An arginine projects from a loop of the target, a bacterial ECF transporter S component, at a site it shares with leucines, isoleucines and an aspartate. The binder is an antibody Fv.

Target sequence: MRLSVKAMTITGAILLGGYAMGGTALLNLIFPPYGDHFLITMSSVYPGYHATRTFGDILVGVCYGATDGAFAGALFTWTYNYFAG

Starting Fv: VH: QVQLQESGPGLVAPSQSLSITCTVSGFSLSYSAVNWVRQPPGKGLEWLGMIDAYGLPFYNSALKSRLSISKDNSKSQVFLKMNSLHTDDTARYYCARDEPGRFDYWGQGTTLTVSS VL: DIVLTQSPASLSASVGETVTITCRASGNIDGYLAWYQQKQGKSPQLLVYSADRLADGVPSRFSGSGSGTQYSLKINSLQPEDFGSYYCQHLDDLPYTFGGGTKLEIK

A model of the two together, with the target as the first chain:
Amino acid sequence: MRLSVKAMTITGAILLGGYAMGGTALLNLIFPPYGDHFLITMSSVYPGYHATRTFGDILVGVCYGATDGAFAGALFTWTYNYFAG
Amino acid sequence: QVQLQESGPGLVAPSQSLSITCTVSGFSLSYSAVNWVRQPPGKGLEWLGMIDAYGLPFYNSALKSRLSISKDNSKSQVFLKMNSLHTDDTARYYCARDEPGRFDYWGQGTTLTVSS
Amino acid sequence: DIVLTQSPASLSASVGETVTITCRASGNIDGYLAWYQQKQGKSPQLLVYSADRLADGVPSRFSGSGSGTQYSLKINSLQPEDFGSYYCQHLDDLPYTFGGGTKLEIK
């Protein structure tokens, strides 16, 4: 069984950018200090992303997360397909 | 442009209650938490509690029975109330804005003296 | 609750010297530590957050380091304006706690 590279790339972007980065940042905004550690950790990974409770920085985090998730989805699929088959 | 300013009574008798107001500007209490910290004369900093953006308060366990933190988002004010004061509560009281991993802006503080 | 032990409690140094202040946590705080400077009669000011990140406007002669339970603040080439008190704070889980402070005095 082989996975679609395109589908998994899009899935990774949505899950890491939208759900993980966006969802955590919004809950952090409403319910501090929820998610502080995750956002600070990701700020050490994503150059130029800062863990603040501003919409500008939240958008930067979502964009980095989507790009990272897209790359991770593609890499996962290529690796999985190689060993699956 | 972010500013916090505390205001309080200055002098209070023992066994009475304290009410201090933190008035904020340059940011919204709907999207930012505020923390309360005190400093007795010549001593270190003690975290008292916080109120999150949703309005849920959290307290230092040693003082929880005497503390109440609330806010009014429309007035940009956070309120600290403390009951059953004694002389050990003499300190400078600060409010500070919460950002992930840090208190980035502090008020100037207001001095409370508890004395007969 | 996490207890932060700062050392030394008091330190005398001359302008131009390099000093190091330490903060030991009673449990792992995973780098969720901030440093504040407080000059006589003033409010605390943020210097470092996340153990090693300089706050905006803080001179590069300040640096933070550490992980787990051991953290330090280093001040290179002391300036006259650096004398005052320094506090570490953990922001891992509630409740937040502060170290006992370090008073830095001119020799």

All structures and changes in binding here are computed, not measured. Numbering is sequential along each chain, and residues without a heavy-chain or light-chain label belong to the target. Each design mutates the incumbent, the best design so far.

## Design 1

Heavy-chain D98 forms a salt bridge with target R53, while heavy-chain P100 nestles among D36, I40, A51 and R53. Gain, loss or no change from heavy-chain D98→E and P100→V?

Prediction: A large loss. No reliable pose emerges, so contacts cannot explain it.

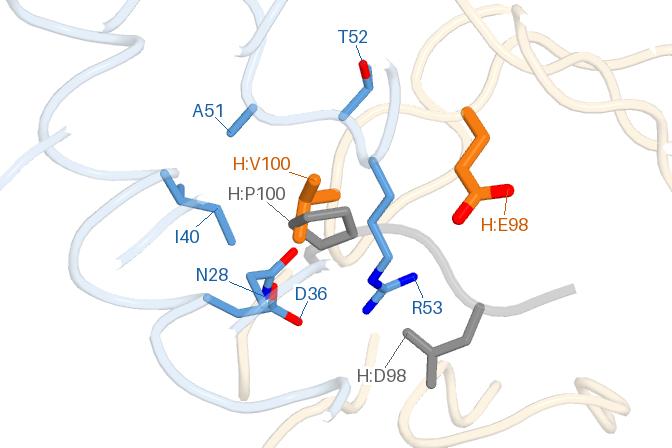
Heavy-chain P100→V and D98→E near D36, I40 and R53, with old side chains gray, new ones orange and target residues blue. The close-ups each come from a single predicted structure, whose polar contacts are dashed; the text goes by what most predictions agree on, which may be fewer bonds.

## Design 2

Heavy-chain D52 touches F31 and P32, heavy-chain Y54 touches I30 and F31, and heavy-chain G101 grazes D36 and I40. Before you order heavy-chain D52→S, Y54→F and G101→A, do they hurt predicted binding?

Prediction: No, they help, and this becomes the incumbent. In a shifted pose, heavy-chain S52 hydrogen-bonds to the I30 backbone, heavy-chain F54 meets L26, L29 and I30, and heavy-chain A101 makes a backbone hydrogen bond with D36. Shedding a charge and a phenolic hydroxyl may suit the greasy patch around I30, though no mutation is isolated.

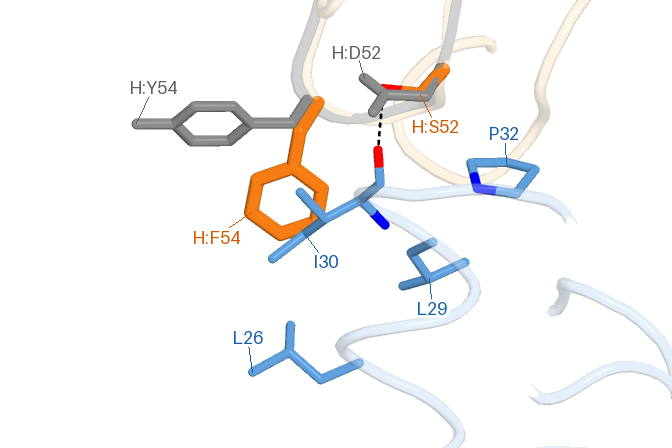
Heavy-chain Y54→F and D52→S near L26, L29, I30 and P32, with the old binder overlaid on the new pose.

## Design 3

Heavy-chain A101 bonds to D36, and light-chain Y96 rests against P33. Would heavy-chain A101→S and light-chain Y96→R strengthen the modelled grip?

Prediction: No, they weaken it. Both replacements only brush their partners, so either lost interaction could be responsible.

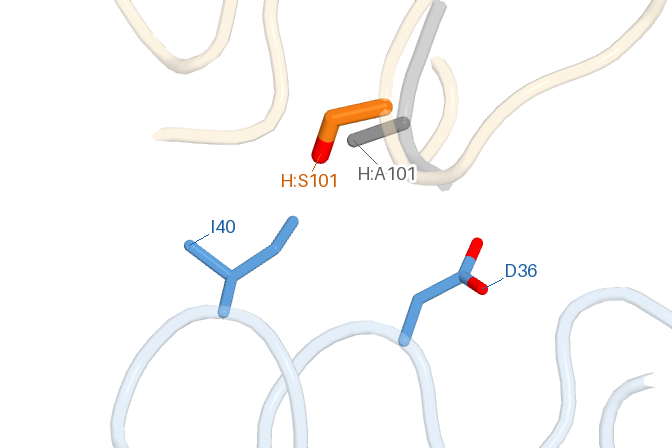
Heavy-chain A101→S near D36 and I40.

## Design 4

Heavy-chain D98 pairs with target R53, and light-chain Y32 hydrogen-bonds to H37. Claim: heavy-chain D98→E with light-chain Y32→S improves predicted binding. Agree or disagree?

Prediction: Agree, and both mutations enter the incumbent. Heavy-chain E98 keeps the salt bridge and also lies against R53, while light-chain S32 nearly releases H37. Glutamate's extra reach may outweigh its proximity to the negative D36.

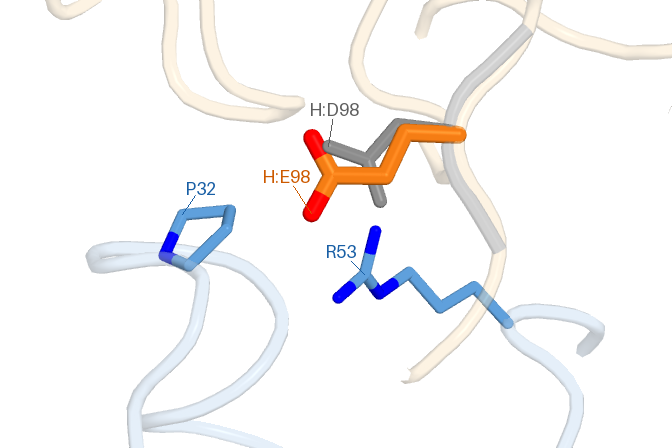
Heavy-chain D98→E near P32 and R53.

## Design 5

Heavy-chain F54 covers L26, L29 and I30, and heavy-chain E98 holds target R53. Gain, loss or no change from the heavy-chain reversions F54→Y and E98→D?

Prediction: Loss. Tyrosine reaches only I30, and aspartate keeps the salt bridge without the packing. Reduced packing at either position is a plausible cause.

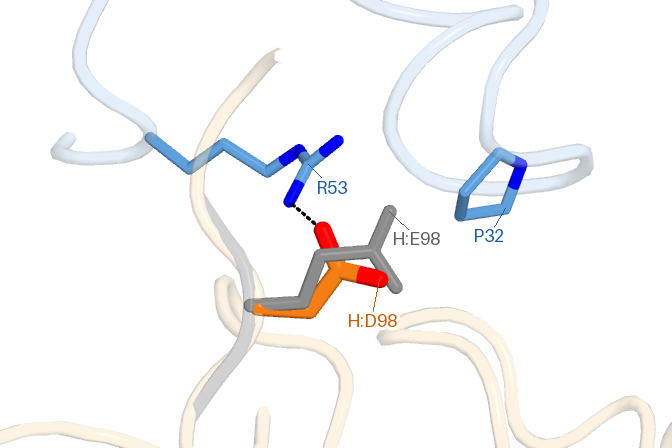
Heavy-chain E98→D near P32 and R53.

## Design 6

Heavy-chain Y31 contacts L29, R53, T54, F55 and I58, while light-chain S50 touches I40. Do heavy-chain Y31→F and light-chain S50→G hurt predicted binding?

Prediction: No, they are essentially neutral, and the incumbent stays. Phenylalanine keeps the same partners, while glycine lets go of I40. Neither hydroxyl appears essential.

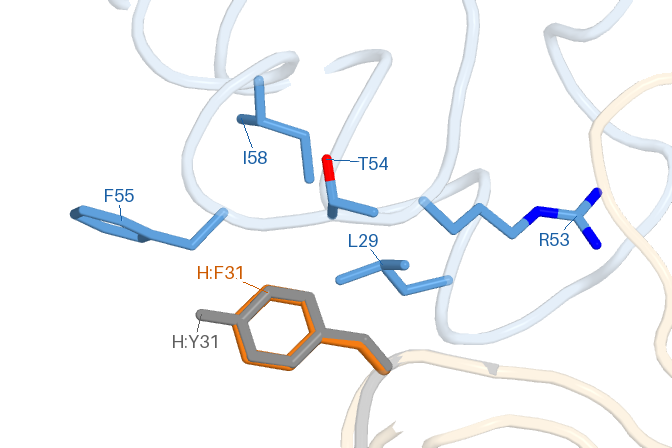
Heavy-chain Y31→F among L29, R53, T54, F55 and I58.

## Design 7

Heavy-chain P100 sits against D36, I40 and the A51–R53 loop, and light-chain D92 skims P33 and H37. Would heavy-chain P100→K and light-chain D92→F tighten the modelled grip?

Prediction: No, they weaken it greatly, leaving no dependable pose. Lysine may be too long and too positive beside target R53, but that is conjecture.

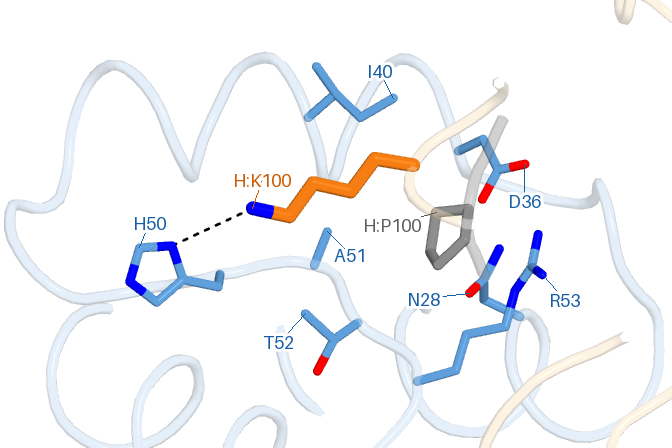
Heavy-chain P100→K near D36, I40 and R53.

## Design 8

Heavy-chain R102 hydrogen-bonds to the A51 backbone, and light-chain Y49, a framework residue, leans on I40. Claim: heavy-chain R102→S with light-chain Y49→R beats the incumbent. Agree or disagree?

Prediction: Disagree; it is expected to bind worse. Neither replacement holds a steady contact. Serine is probably too short, and arginine a poor partner for isoleucine.

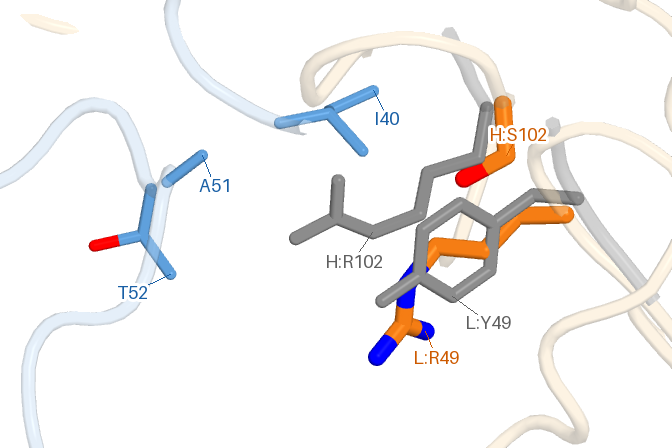
Heavy-chain R102→S and light-chain Y49→R near I40, A51 and T52.

## Design 9

Heavy-chain V34 has no steady target contact, heavy-chain F54 covers the greasy patch, and light-chain R53 hydrogen-bonds to S44 and the I40 backbone. Gain, loss or no change from heavy-chain V34→I and F54→L with light-chain R53→Y?

Prediction: Loss. Heavy-chain I34 stays out of contact, heavy-chain L54 reaches only I30, and light-chain Y53 touches I40 without either hydrogen bond. The last two seem the likelier causes.

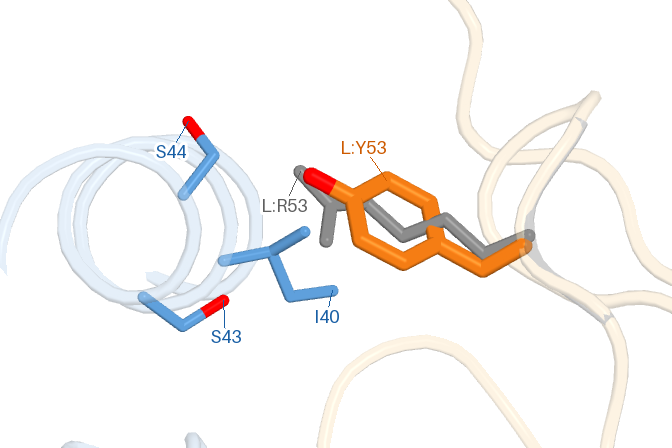
Light-chain R53→Y near I40, S43 and S44.

## Design 10

Heavy-chain S52 bonds to the I30 backbone, light-chain Y49 contacts I40, and light-chain L94 grazes P32 and P33. Before you order heavy-chain S52→G with light-chain Y49→L and L94→I, do they hurt predicted binding?

Prediction: Yes, it suffers. Heavy-chain G52 disengages, while light-chain L49 and I94 make only glancing contacts. The missing hydrogen bond and thinner cover over I40 probably contribute.

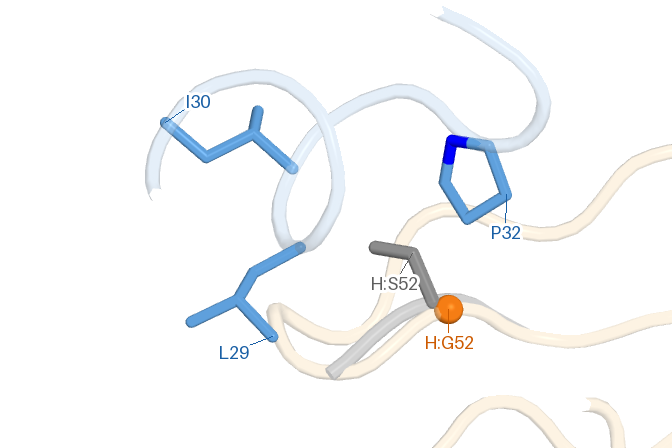
Heavy-chain S52→G near L29, I30 and P32.

## Design 11

Light-chain Y49 and S50 both touch I40. Would light-chain Y49→F and S50→M strengthen the modelled grip?

Prediction: No, it stays roughly where it is, and the incumbent remains. Both keep I40, and methionine adds H37. Extra contact there apparently buys little.

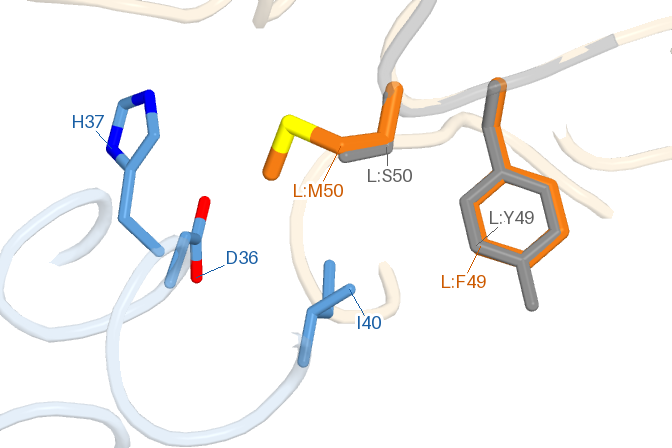
Light-chain S50→M and Y49→F near D36, H37 and I40.

## Design 12

Heavy-chain F54 spans L26, L29 and I30, while light-chain R53 bonds to I40 and S44. Claim: heavy-chain F54→S with light-chain R53→T improves on the incumbent. Agree or disagree?

Prediction: Disagree; computed binding is worse. Serine retains only I30, and threonine has no steady partner. Both seem too short to replace the lost interactions.

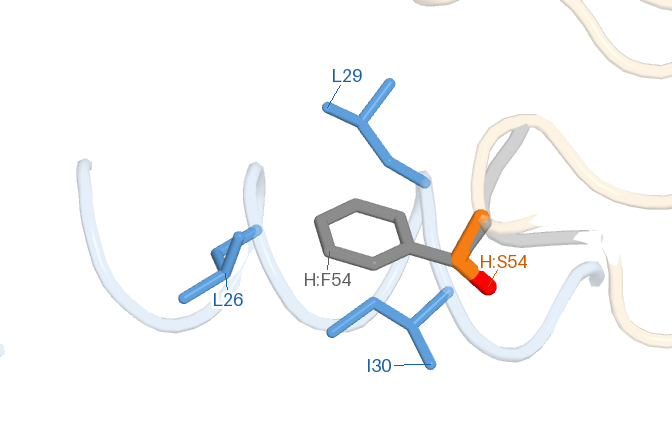
Heavy-chain F54→S near L26, L29 and I30.

## Design 13

Heavy-chain A53 lies against L29, their backbones hydrogen-bonded, and heavy-chain R102 bonds to A51. Gain, loss or no change from heavy-chain A53→R and R102→W?

Prediction: A large loss. Added bulk may crowd the interface, but the pose is too uncertain to tell.

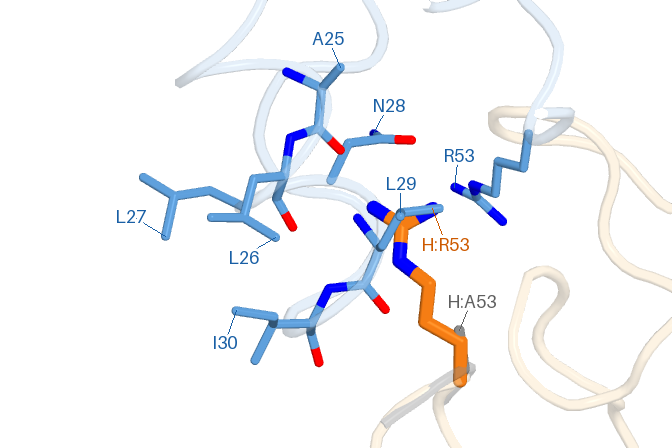
Heavy-chain A53→R, overlaid on the incumbent's pose, near L26, L29 and I30.

## Design 14

Heavy-chain E98 pairs with target R53, heavy-chain P100 sits between I40 and the R53 loop, and light-chain D92 skims P33 and H37. Do heavy-chain E98→Q and P100→I with light-chain D92→S hurt predicted binding?

Prediction: Yes, it suffers. Isoleucine keeps proline's partners and adds L39, and serine brushes P33. Neutral glutamine loses the salt bridge, a likely cost, though heavy-chain Y31 and R102 also lose contacts.

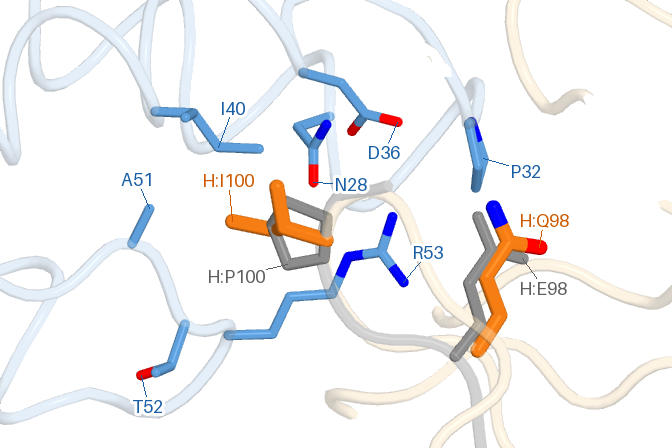
Heavy-chain P100→I and E98→Q near D36, I40 and R53.

## Design 15

Heavy-chain L56 touches F31, heavy-chain E99 hydrogen-bonds to the target R53 backbone, and heavy-chain P100 adjoins the same loop. Would heavy-chain L56→I, E99→Y and P100→I strengthen the modelled grip?

Prediction: No, they weaken it sharply. Heavy-chain I56 keeps F31, heavy-chain I100 adds L39, and heavy-chain Y99 reaches T54 but loses the hydrogen bond. The new ring may displace heavy-chain Y31, which loses L29, R53 and T54.

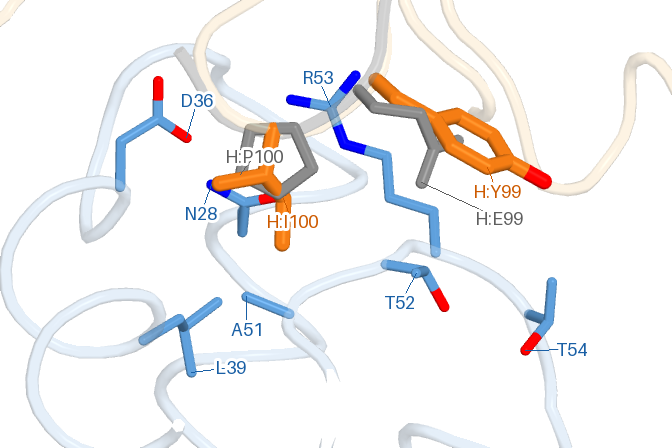
Heavy-chain P100→I and E99→Y near L39, T52, R53 and T54.

## Design 16

Heavy-chain S52 bonds to I30, heavy-chain R102 bonds to A51, and light-chain S32 grazes H37. Claim: heavy-chain S52→Q and R102→K with light-chain S32→T beat the incumbent. Agree or disagree?

Prediction: Disagree; expected binding is worse. Glutamine keeps the I30 bond and threonine settles against H37, but lysine loses A51. Glutamine's bulk may also nudge its loop, since heavy-chain A53 loses L29 and heavy-chain F54 loses L26.

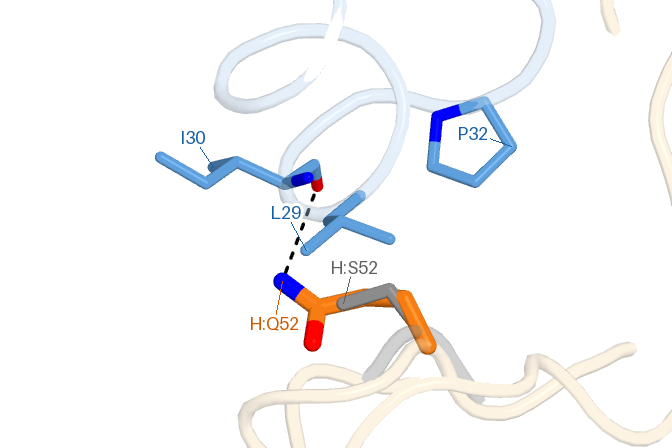
Heavy-chain S52→Q near L29, I30 and P32.

## What this target wants

Design 4 is best overall, carrying heavy-chain D52→S, Y54→F, D98→E and G101→A with light-chain Y32→S. Its predicted binding is far better than the starting Fv's, with moderate confidence in the modelled interface.

Final Fv: VH: QVQLQESGPGLVAPSQSLSITCTVSGFSLSYSAVNWVRQPPGKGLEWLGMISAFGLPFYNSALKSRLSISKDNSKSQVFLKMNSLHTDDTARYYCAREEPARFDYWGQGTTLTVSS VL: DIVLTQSPASLSASVGETVTITCRASGNIDGSLAWYQQKQGKSPQLLVYSADRLADGVPSRFSGSGSGTQYSLKINSLQPEDFGSYYCQHLDDLPYTFGGGTKLEIK

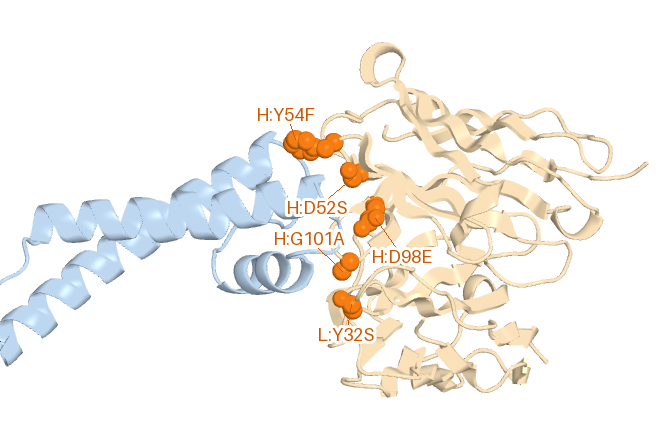
The final complex, with the target pale blue, the binder pale orange and mutated side chains as orange spheres.

Because mutations come in groups, preferences at single positions are inferences. At the L26, L29 and I30 patch, the predictions favor phenylalanine at heavy-chain 54, beside small heavy-chain S52 and A53 that bond to the target's backbone. Around target R53, they favor an aromatic ring at heavy-chain 31, glutamates at heavy-chain 98 and 99, and compact heavy-chain P100. Heavy-chain A101 and R102 add hydrogen bonds to target D36 and A51. Along the I40 helix, they favor an aromatic ring at light-chain 49 and a long hydrogen-bond donor, arginine, at light-chain 53.

The predictions argue against replacing heavy-chain P100, heavy-chain F54 or either of those binder arginines, since every design that does so fares worse. They also discourage bulk at heavy-chain 52 and 53, and show no clear reward for extra packing against H37.